# Design review: a minibinder against a bacterial DUF2829 protein

The target is a DUF2829 domain-containing protein from bacteria.

Target sequence: MPHNMGFDEALVLLKQGHKLSRVQFRDTCYISVQVPDENSKMSVPYLYMTKKIHKDTTNEKVINFPFDPSCESIFAEDWYVVDSPAF

Starting binder sequence: SERILRAVKRQPGVVSDPDPEGVLVLALDAGGNRHIALIKDDADSDDPDMVVLRLYRSELSRPTNFEPLAFERITRRQAYQLAYDFFAANQ

A model of the two together, with the target as the first chain:
């Protein structure tokens, strides 16, 4: 059962260590939580995106960078769990 | 400001893509580190030339361990110039 959800439910799952994306992101990226440990530069959890840059080219690269959700994403209802990310 | 952005994108090793949230993502991997510049329209400003620039660095061995380096509310031209200087210093 594909289950699209609002950000409130998505955030609960993110805090549990799941990776989530939105249908509108079209399989290009997903969101995760960074949980700090003793070696971390940040002291609190925060969201980051994992994204393919230059997808389907010889210069394709996967990068991670901090994610600050827009209001559009906060109020979206097309969030879903990414079970087996290819990247 | 388009000329400066083109110059940023032409720097050796710099990759760029907009994310689905409309953030311009620029990155450079060099010296065992990933250098990240994020540029987004400033939603709190009526001036369309105003953006938010954030700079981060992480070690490639632990690429999600972000070190925040800068947070600036500045013009688009200034943000592109700062990103250029950031990547040039870390080639």
């Amino acid at each position: 059962m594909p289950h699209n959800m609002g950000f409130d439910e998505a955030l609960v799952l993110l805090k549990q260590g799941h990776k989530l994306s939105r249908v509108q992101f079209r399989d290009t990226c997903y969101i995760s939580v960074q949980v700090p440990d003793e070696n971390s530069k940040m002291s609190v959890p925060y969201l980051y995106m994992t994204k393919k840059i230059h997808k389907d080219t010889t210069n394709e690269k996967v990068i991670n960078f901090p994610f600050d959700p827009s209001c559009e994403s906060i109020f979206a209802e097309d969030w879903y769990v990414v079970d087996s990310p290819a990247f | 400001s388009e000329r400066i952005l083109r110059a940023v994108k032409r720097q050796p090793g710099v990759v760029s893509d907009p994310d689905p949230e409309g953030v311009l993502v620029l990155a450079l991997d060099a010296g065992g580190n990933r250098h990240i510049a994020l540029i987004k329209d400033d939603a709190d400003s009526d001036d369309p030339d105003m953006v938010v620039l954030r700079l981060y660095r992480s070690e490639l061995s632990r690429p999600t361990n972000f070190e925040p380096l800068a947070f600036e509310r500045i013009t688009r031209r200034q943000a592109y110039q700062l990103a250029y200087d950031f990547f040039a210093a870390n080639q």

Every structure and binding outcome described here is a computational prediction, not a measurement.

## The patch around target F65 and the neighboring loops

The N65H mutant is predicted to bind better than the starting design. In this binder loop, asparagine hydrogen-bonds to the backbone of target N39 and K41 and rests against S40. Histidine instead hydrogen-bonds to target D37 and lies against D37, N39 and S40, while binder R62 gains contact with target N39. A polar ring may fit this polar stretch more fully than the amide does. The mutant becomes the template.

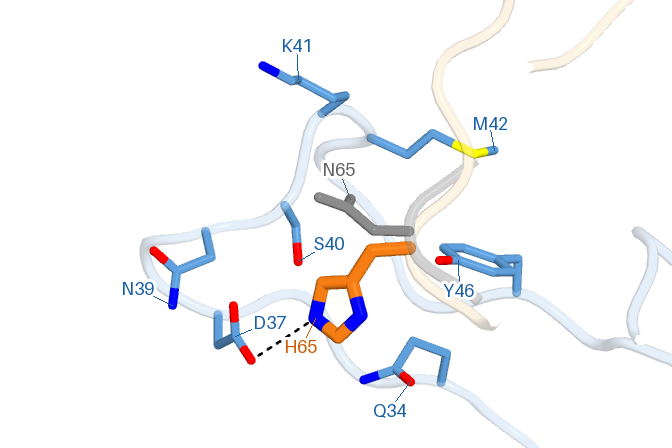
N65H beside target D37, N39, S40 and K41, with the old side chain in gray, the new one in orange and target residues in blue. Here and below, any dashes link polar atoms that lie close in one sampled model; the description keeps to bonds found in a majority of the models.

E67L, in the binder's fifth strand, is predicted to be damaging. Both side chains lie against target K41, but leucine lacks the negative charge that may complement the lysine even without a salt bridge. Binder P20 also loses contact with target K51. The template keeps E67.

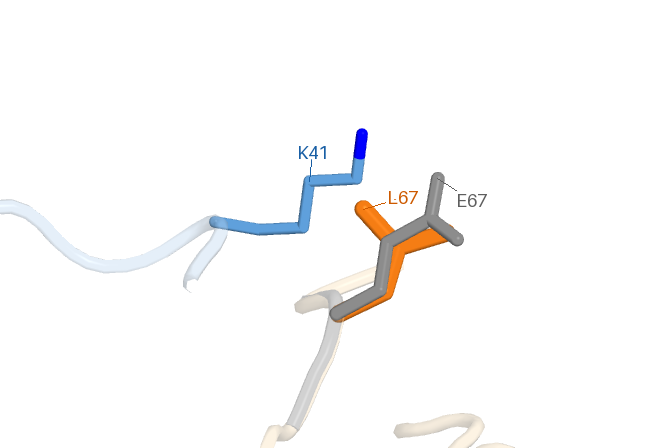
E67L next to target K41.

With I36V, in the third strand, the binder is predicted to bind worse. Isoleucine packs against target F65, whereas valine, a carbon shorter, only grazes N64 and F65. The extra reach probably matters for covering the aromatic ring, so I36 stays.

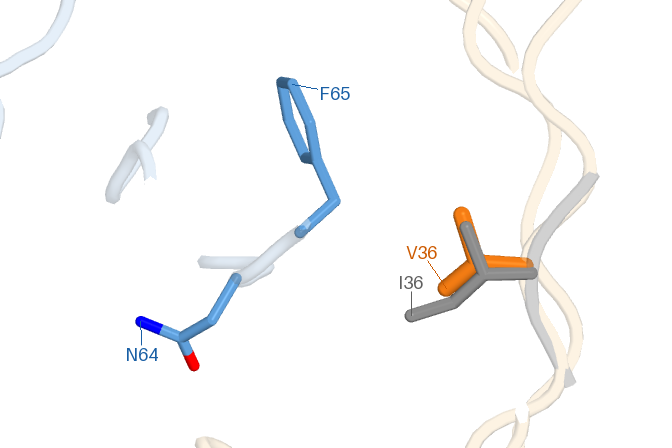
I36V near target N64 and F65.

The loop substitution F66Y is predicted to weaken binding. Binder F66 nestles among target Y46, Y48, N64, F65 and P66, and its backbone hydrogen-bonds to Y46. Tyrosine keeps the packing and bonds to the backbone of target N64 and F65, but the bond to Y46 disappears. Accommodating the hydroxyl may cost more than the new bonds return, and the template is unchanged.

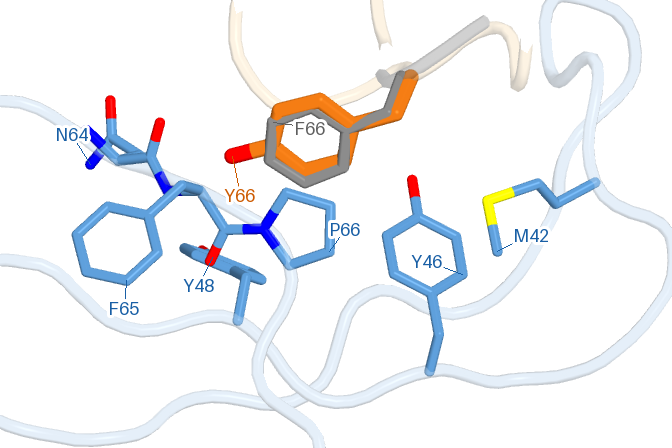
F66Y among target Y46, Y48, N64, F65 and P66.

F66S is predicted to bind far worse. Of the target residues surrounding the phenylalanine, serine touches only Y46, and binder T64 loses its hold on target Q34, Y48 and N64. The ring appears both to fill this largely hydrophobic site and to steady the loop around it. F66 is retained.

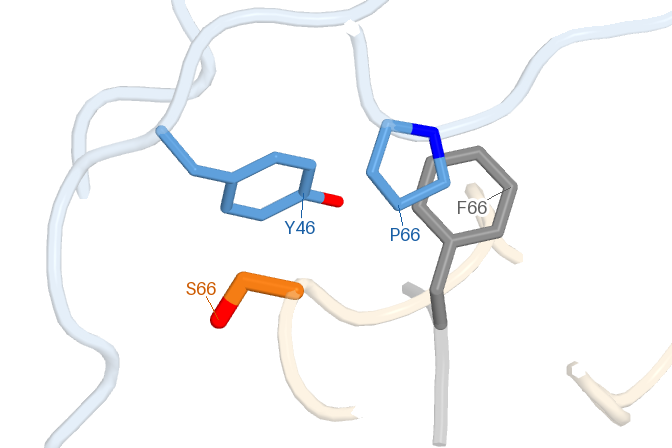
F66S near target Y46 and P66, with the old binder overlaid on the new pose.

In the same loop, R62E is predicted to be damaging. Arginine lies against target N39, which glutamate hardly reaches. The substitution also puts a negative charge near target D37, the arginine's salt-bridge partner in the starting design, so repulsion may contribute. The template keeps R62.

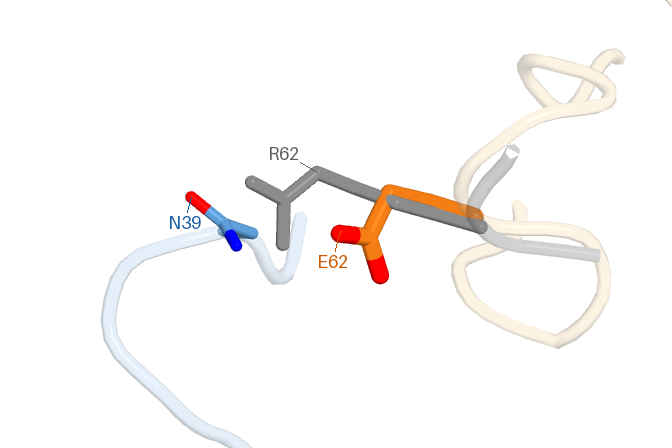
R62E near target N39.

## The binder's first strand and the loop after it

The first-strand mutant D19F is predicted to bind worse. Phenylalanine touches the same target residues as aspartate, M49, K51 and F65, while neighboring binder P20 loses contact with K51. The ring finds no new partner and may be too bulky here, so it is not kept.

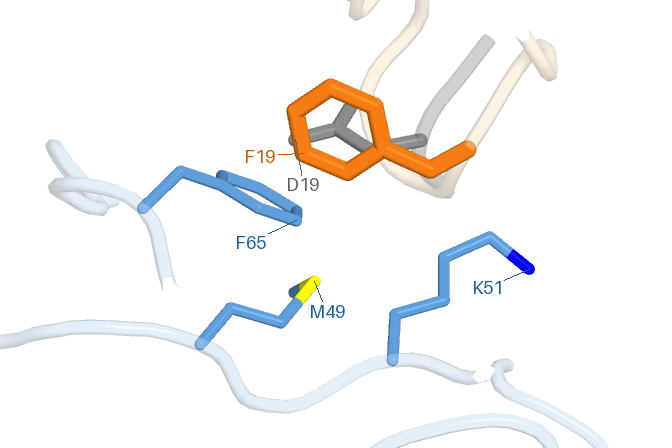
D19F against target M49, K51 and F65.

For E21G, in the following loop, the prediction is weaker binding. Glutamate packs against target F67 and S70 and hydrogen-bonds to the S70 backbone and to the S70 and S73 side chains. Glycine scarcely brushes S70. Losing these bonds probably accounts for the result, perhaps along with a floppier loop. E21 stays.

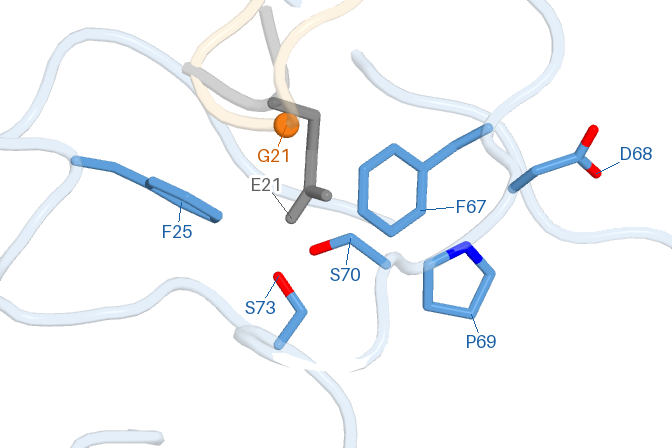
E21G near target F67, S70 and S73.

D17E, in the first strand, is predicted to be tolerated, with binding about the same. Glutamate preserves the salt bridge to target K51 and the packing against I53, adding packing on K51 and a hydrogen bond to the H54 backbone. The additions bring no evident benefit, and the template keeps aspartate.

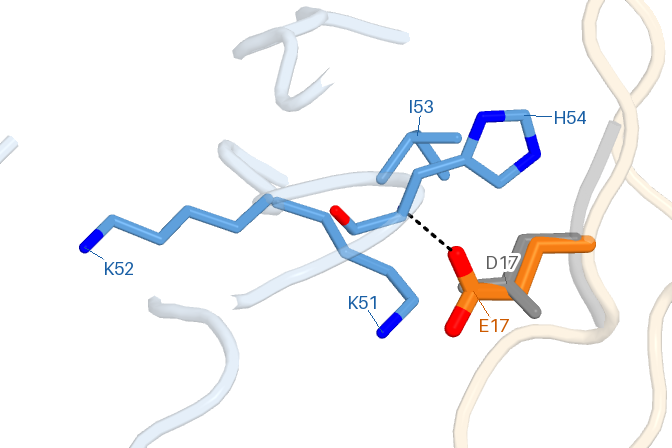
D17E beside target K51, I53 and H54.

Two positions along, D19T is predicted to be advantageous. Threonine retains aspartate's contacts with target M49 and F65 but leaves K51. Small, uncharged and well suited to strands, it may sit more comfortably against these hydrophobic residues than either a carboxylate or a large ring. Elsewhere, binder E21 gains contact with target F25, binder A27 meets target I63, and binder R62 regains its salt bridge to target D37, although binder P20 loses target M49 and K51. The template is now D19T/N65H.

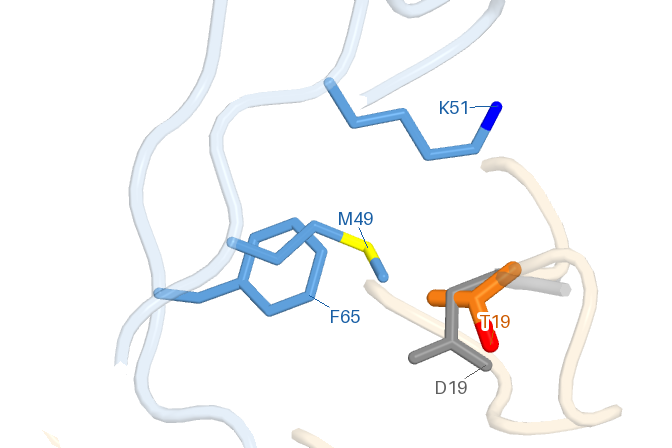
D19T beside target M49, K51 and F65.

## The edges near target K61, I53 and Q34

R34V, in the third strand, leaves predicted binding about the same. Arginine packs against target I63 and hydrogen-bonds to the V62 backbone, but sits close to the like charge of K61. Valine makes no lasting contact with the target. The lost contacts and the relieved repulsion may cancel, and R34 remains in the template.

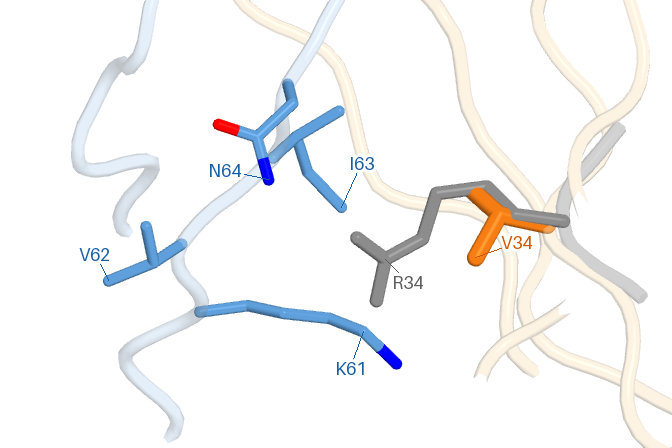
R34V near target K61, V62 and I63.

On the template carrying T19, D17E is predicted to make little difference. Here aspartate packs against target I53 and bonds to the H54 backbone. Glutamate does both and also reaches target K51 for a salt bridge, while binder A27 loses contact with target I63. Either acid seems to serve, and D17 stays.

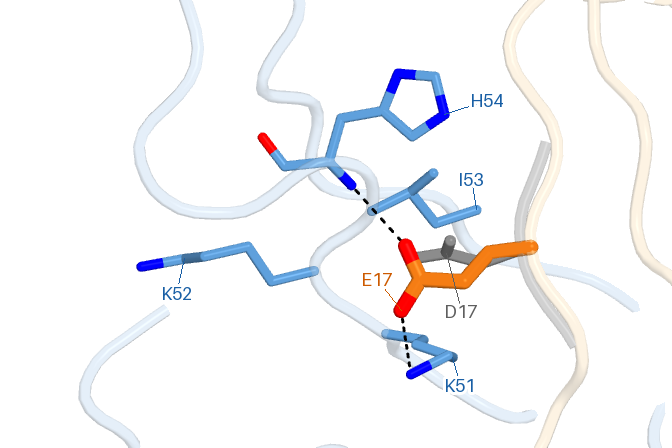
D17E in the T19 template, beside target K51, I53 and H54.

The adjacent strand substitution P18T is predicted to be neutral. Proline and threonine both make only glancing contact with target K51, which probably explains the indifference, although binder D17 loses its bond to the target H54 backbone. The template keeps proline.

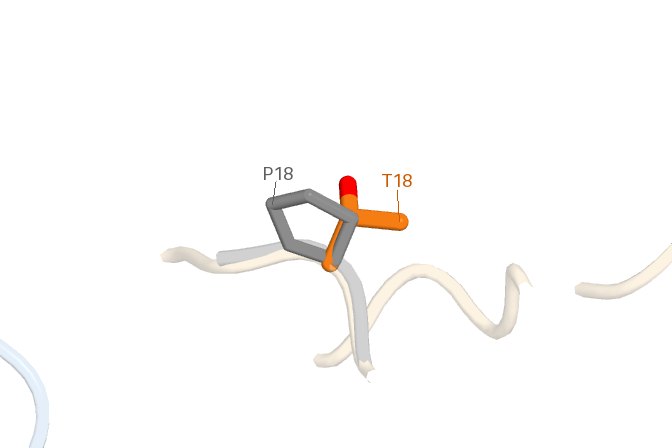
P18T, with no target residue close enough to be drawn.

Predicted binding is essentially unchanged by the loop substitution H65D. In the current template, histidine hydrogen-bonds to target Q34 and S40 and packs against Q34. Aspartate keeps the hydrogen bonds without the packing, suggesting that polar bonding matters more than the ring in this arrangement. H65 is retained.

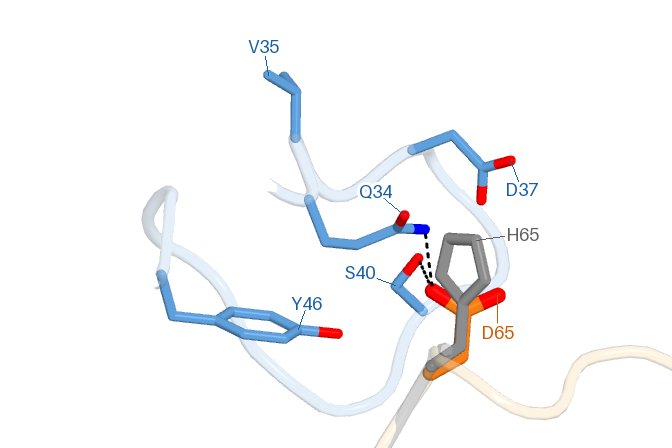
H65D near target Q34, D37 and S40.

Back in the first strand, D17L is predicted to bind worse. Leucine packs against target K51, I53 and I63, more broadly than aspartate, but loses the hydrogen bond to the H54 backbone. Binder V15, E21 and A27 also lose contacts. Since glutamate is tolerated, this position beside a target lysine probably prefers an acidic, hydrogen-bonding group to added hydrophobic surface. The substitution is dropped.

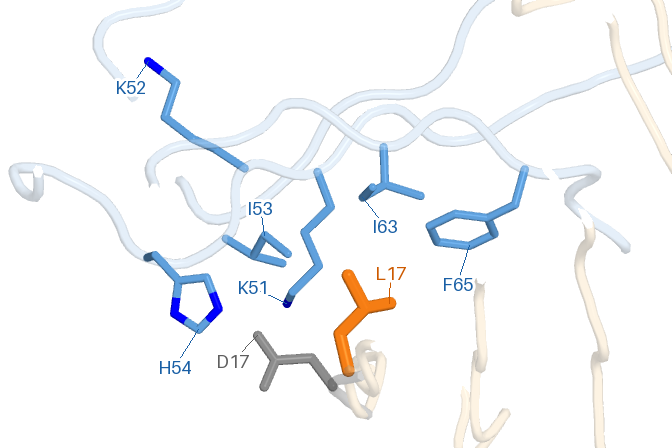
D17L among target K51, I53, H54 and I63.

## The loop facing target F25

P20A is predicted to be damaging. The loop proline packs against target F25 and C29, whereas alanine reaches only F25, and binder E21 loses packing on target S70. Proline may both fit this spot and hold the loop in shape, and it stays in the template.

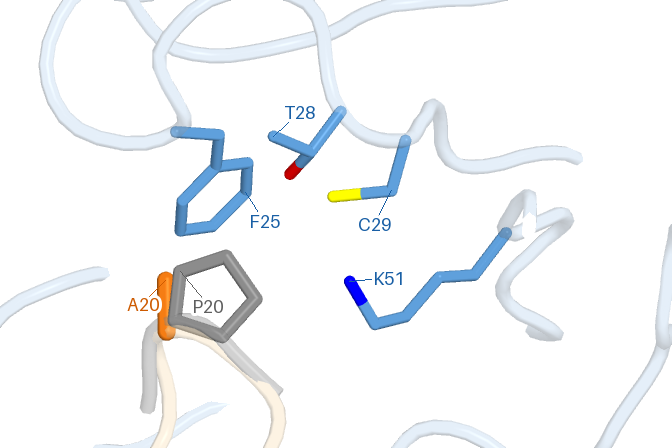
P20A near target F25 and C29.

The P20I mutant is also predicted to bind worse. Despite its greater size, isoleucine likewise keeps target F25 and loses C29, and binder T19 loses contact with target M49. Hydrophobic bulk alone does not seem to replace proline's compact ring and constrained backbone. P20 is kept.

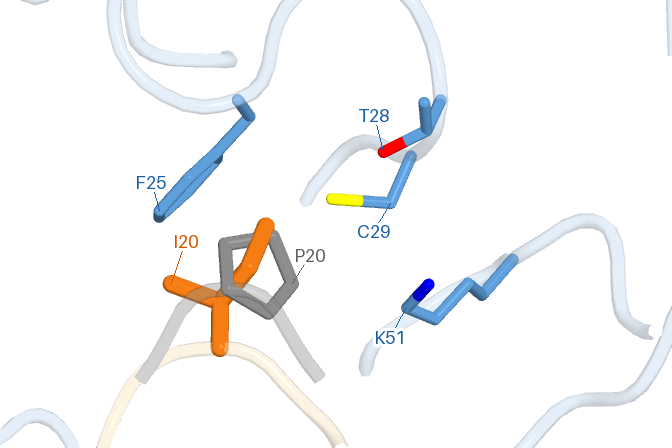
P20I near target F25 and C29.

At the next loop position, E21W is predicted to weaken binding. Tryptophan spreads over target F25, C29, M49, K51, F65 and F67, but gives up glutamate's hydrogen bonds to S70 and S73. Binder T19 also loses target M49 and F65. As with glycine, the missing bonds to the serines are a likely cause, and broader packing does not compensate. The template keeps E21.

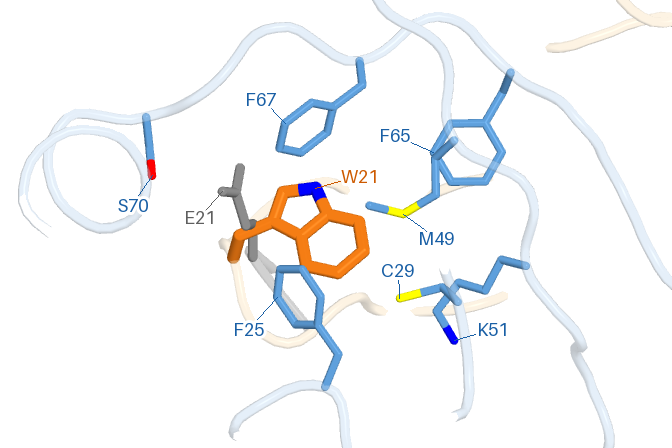
E21W among target F25, M49, F65, F67 and S70.

## The interface as a whole

The best design is D19T/N65H. It is predicted to bind better than the starting design, and its interface is modelled with confidence.

Final binder sequence: SERILRAVKRQPGVVSDPTPEGVLVLALDAGGNRHIALIKDDADSDDPDMVVLRLYRSELSRPTHFEPLAFERITRRQAYQLAYDFFAANQ

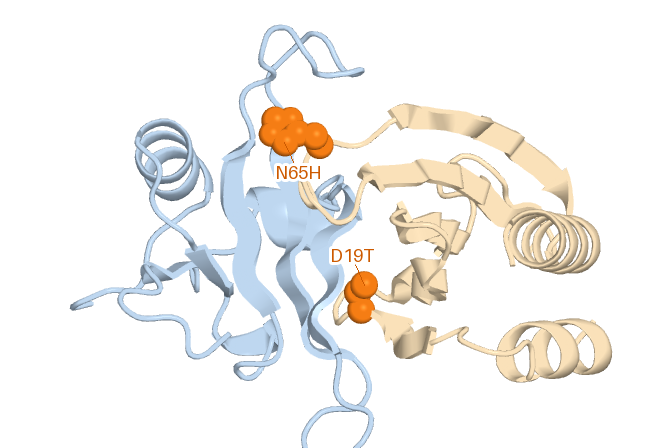
The whole final complex, with the target in pale blue, the binder in pale orange and the side chains that differ from the start as orange spheres.

The predictions favor close hydrophobic coverage of the surface around target F65. Binder F66 fills the site formed by target Y46, Y48, N64, F65 and P66, and replacing it with serine causes the largest predicted loss. Binder I36 needs its full reach to target F65, which binder V25 and L38 also touch, though neither was varied. Binder position 19 does best with the small, uncharged threonine, and position 20 with proline against target F25 and C29.

Around that core, the predictions favor specific polar partners: binder E21 for target S70 and S73, either acid at binder position 17 near target K51 and H54, binder R62 near target D37 and N39, and binder E67 beside target K41. Histidine or aspartate serves at binder position 65, near target Q34 and S40. The salt bridges from binder D29 to target K61 and from binder R54 to target D68 are present in the final model but untested. Binder positions 18 and 34 each tolerate the substitution tried.

The predictions disfavor shrinking binder I36 or F66, adding a hydroxyl to F66, replacing P20 with alanine or isoleucine, and reversing the charge of R62. They also disfavor trading the binder's acidic side chains for large hydrophobic ones, even when the replacement touches more of the target.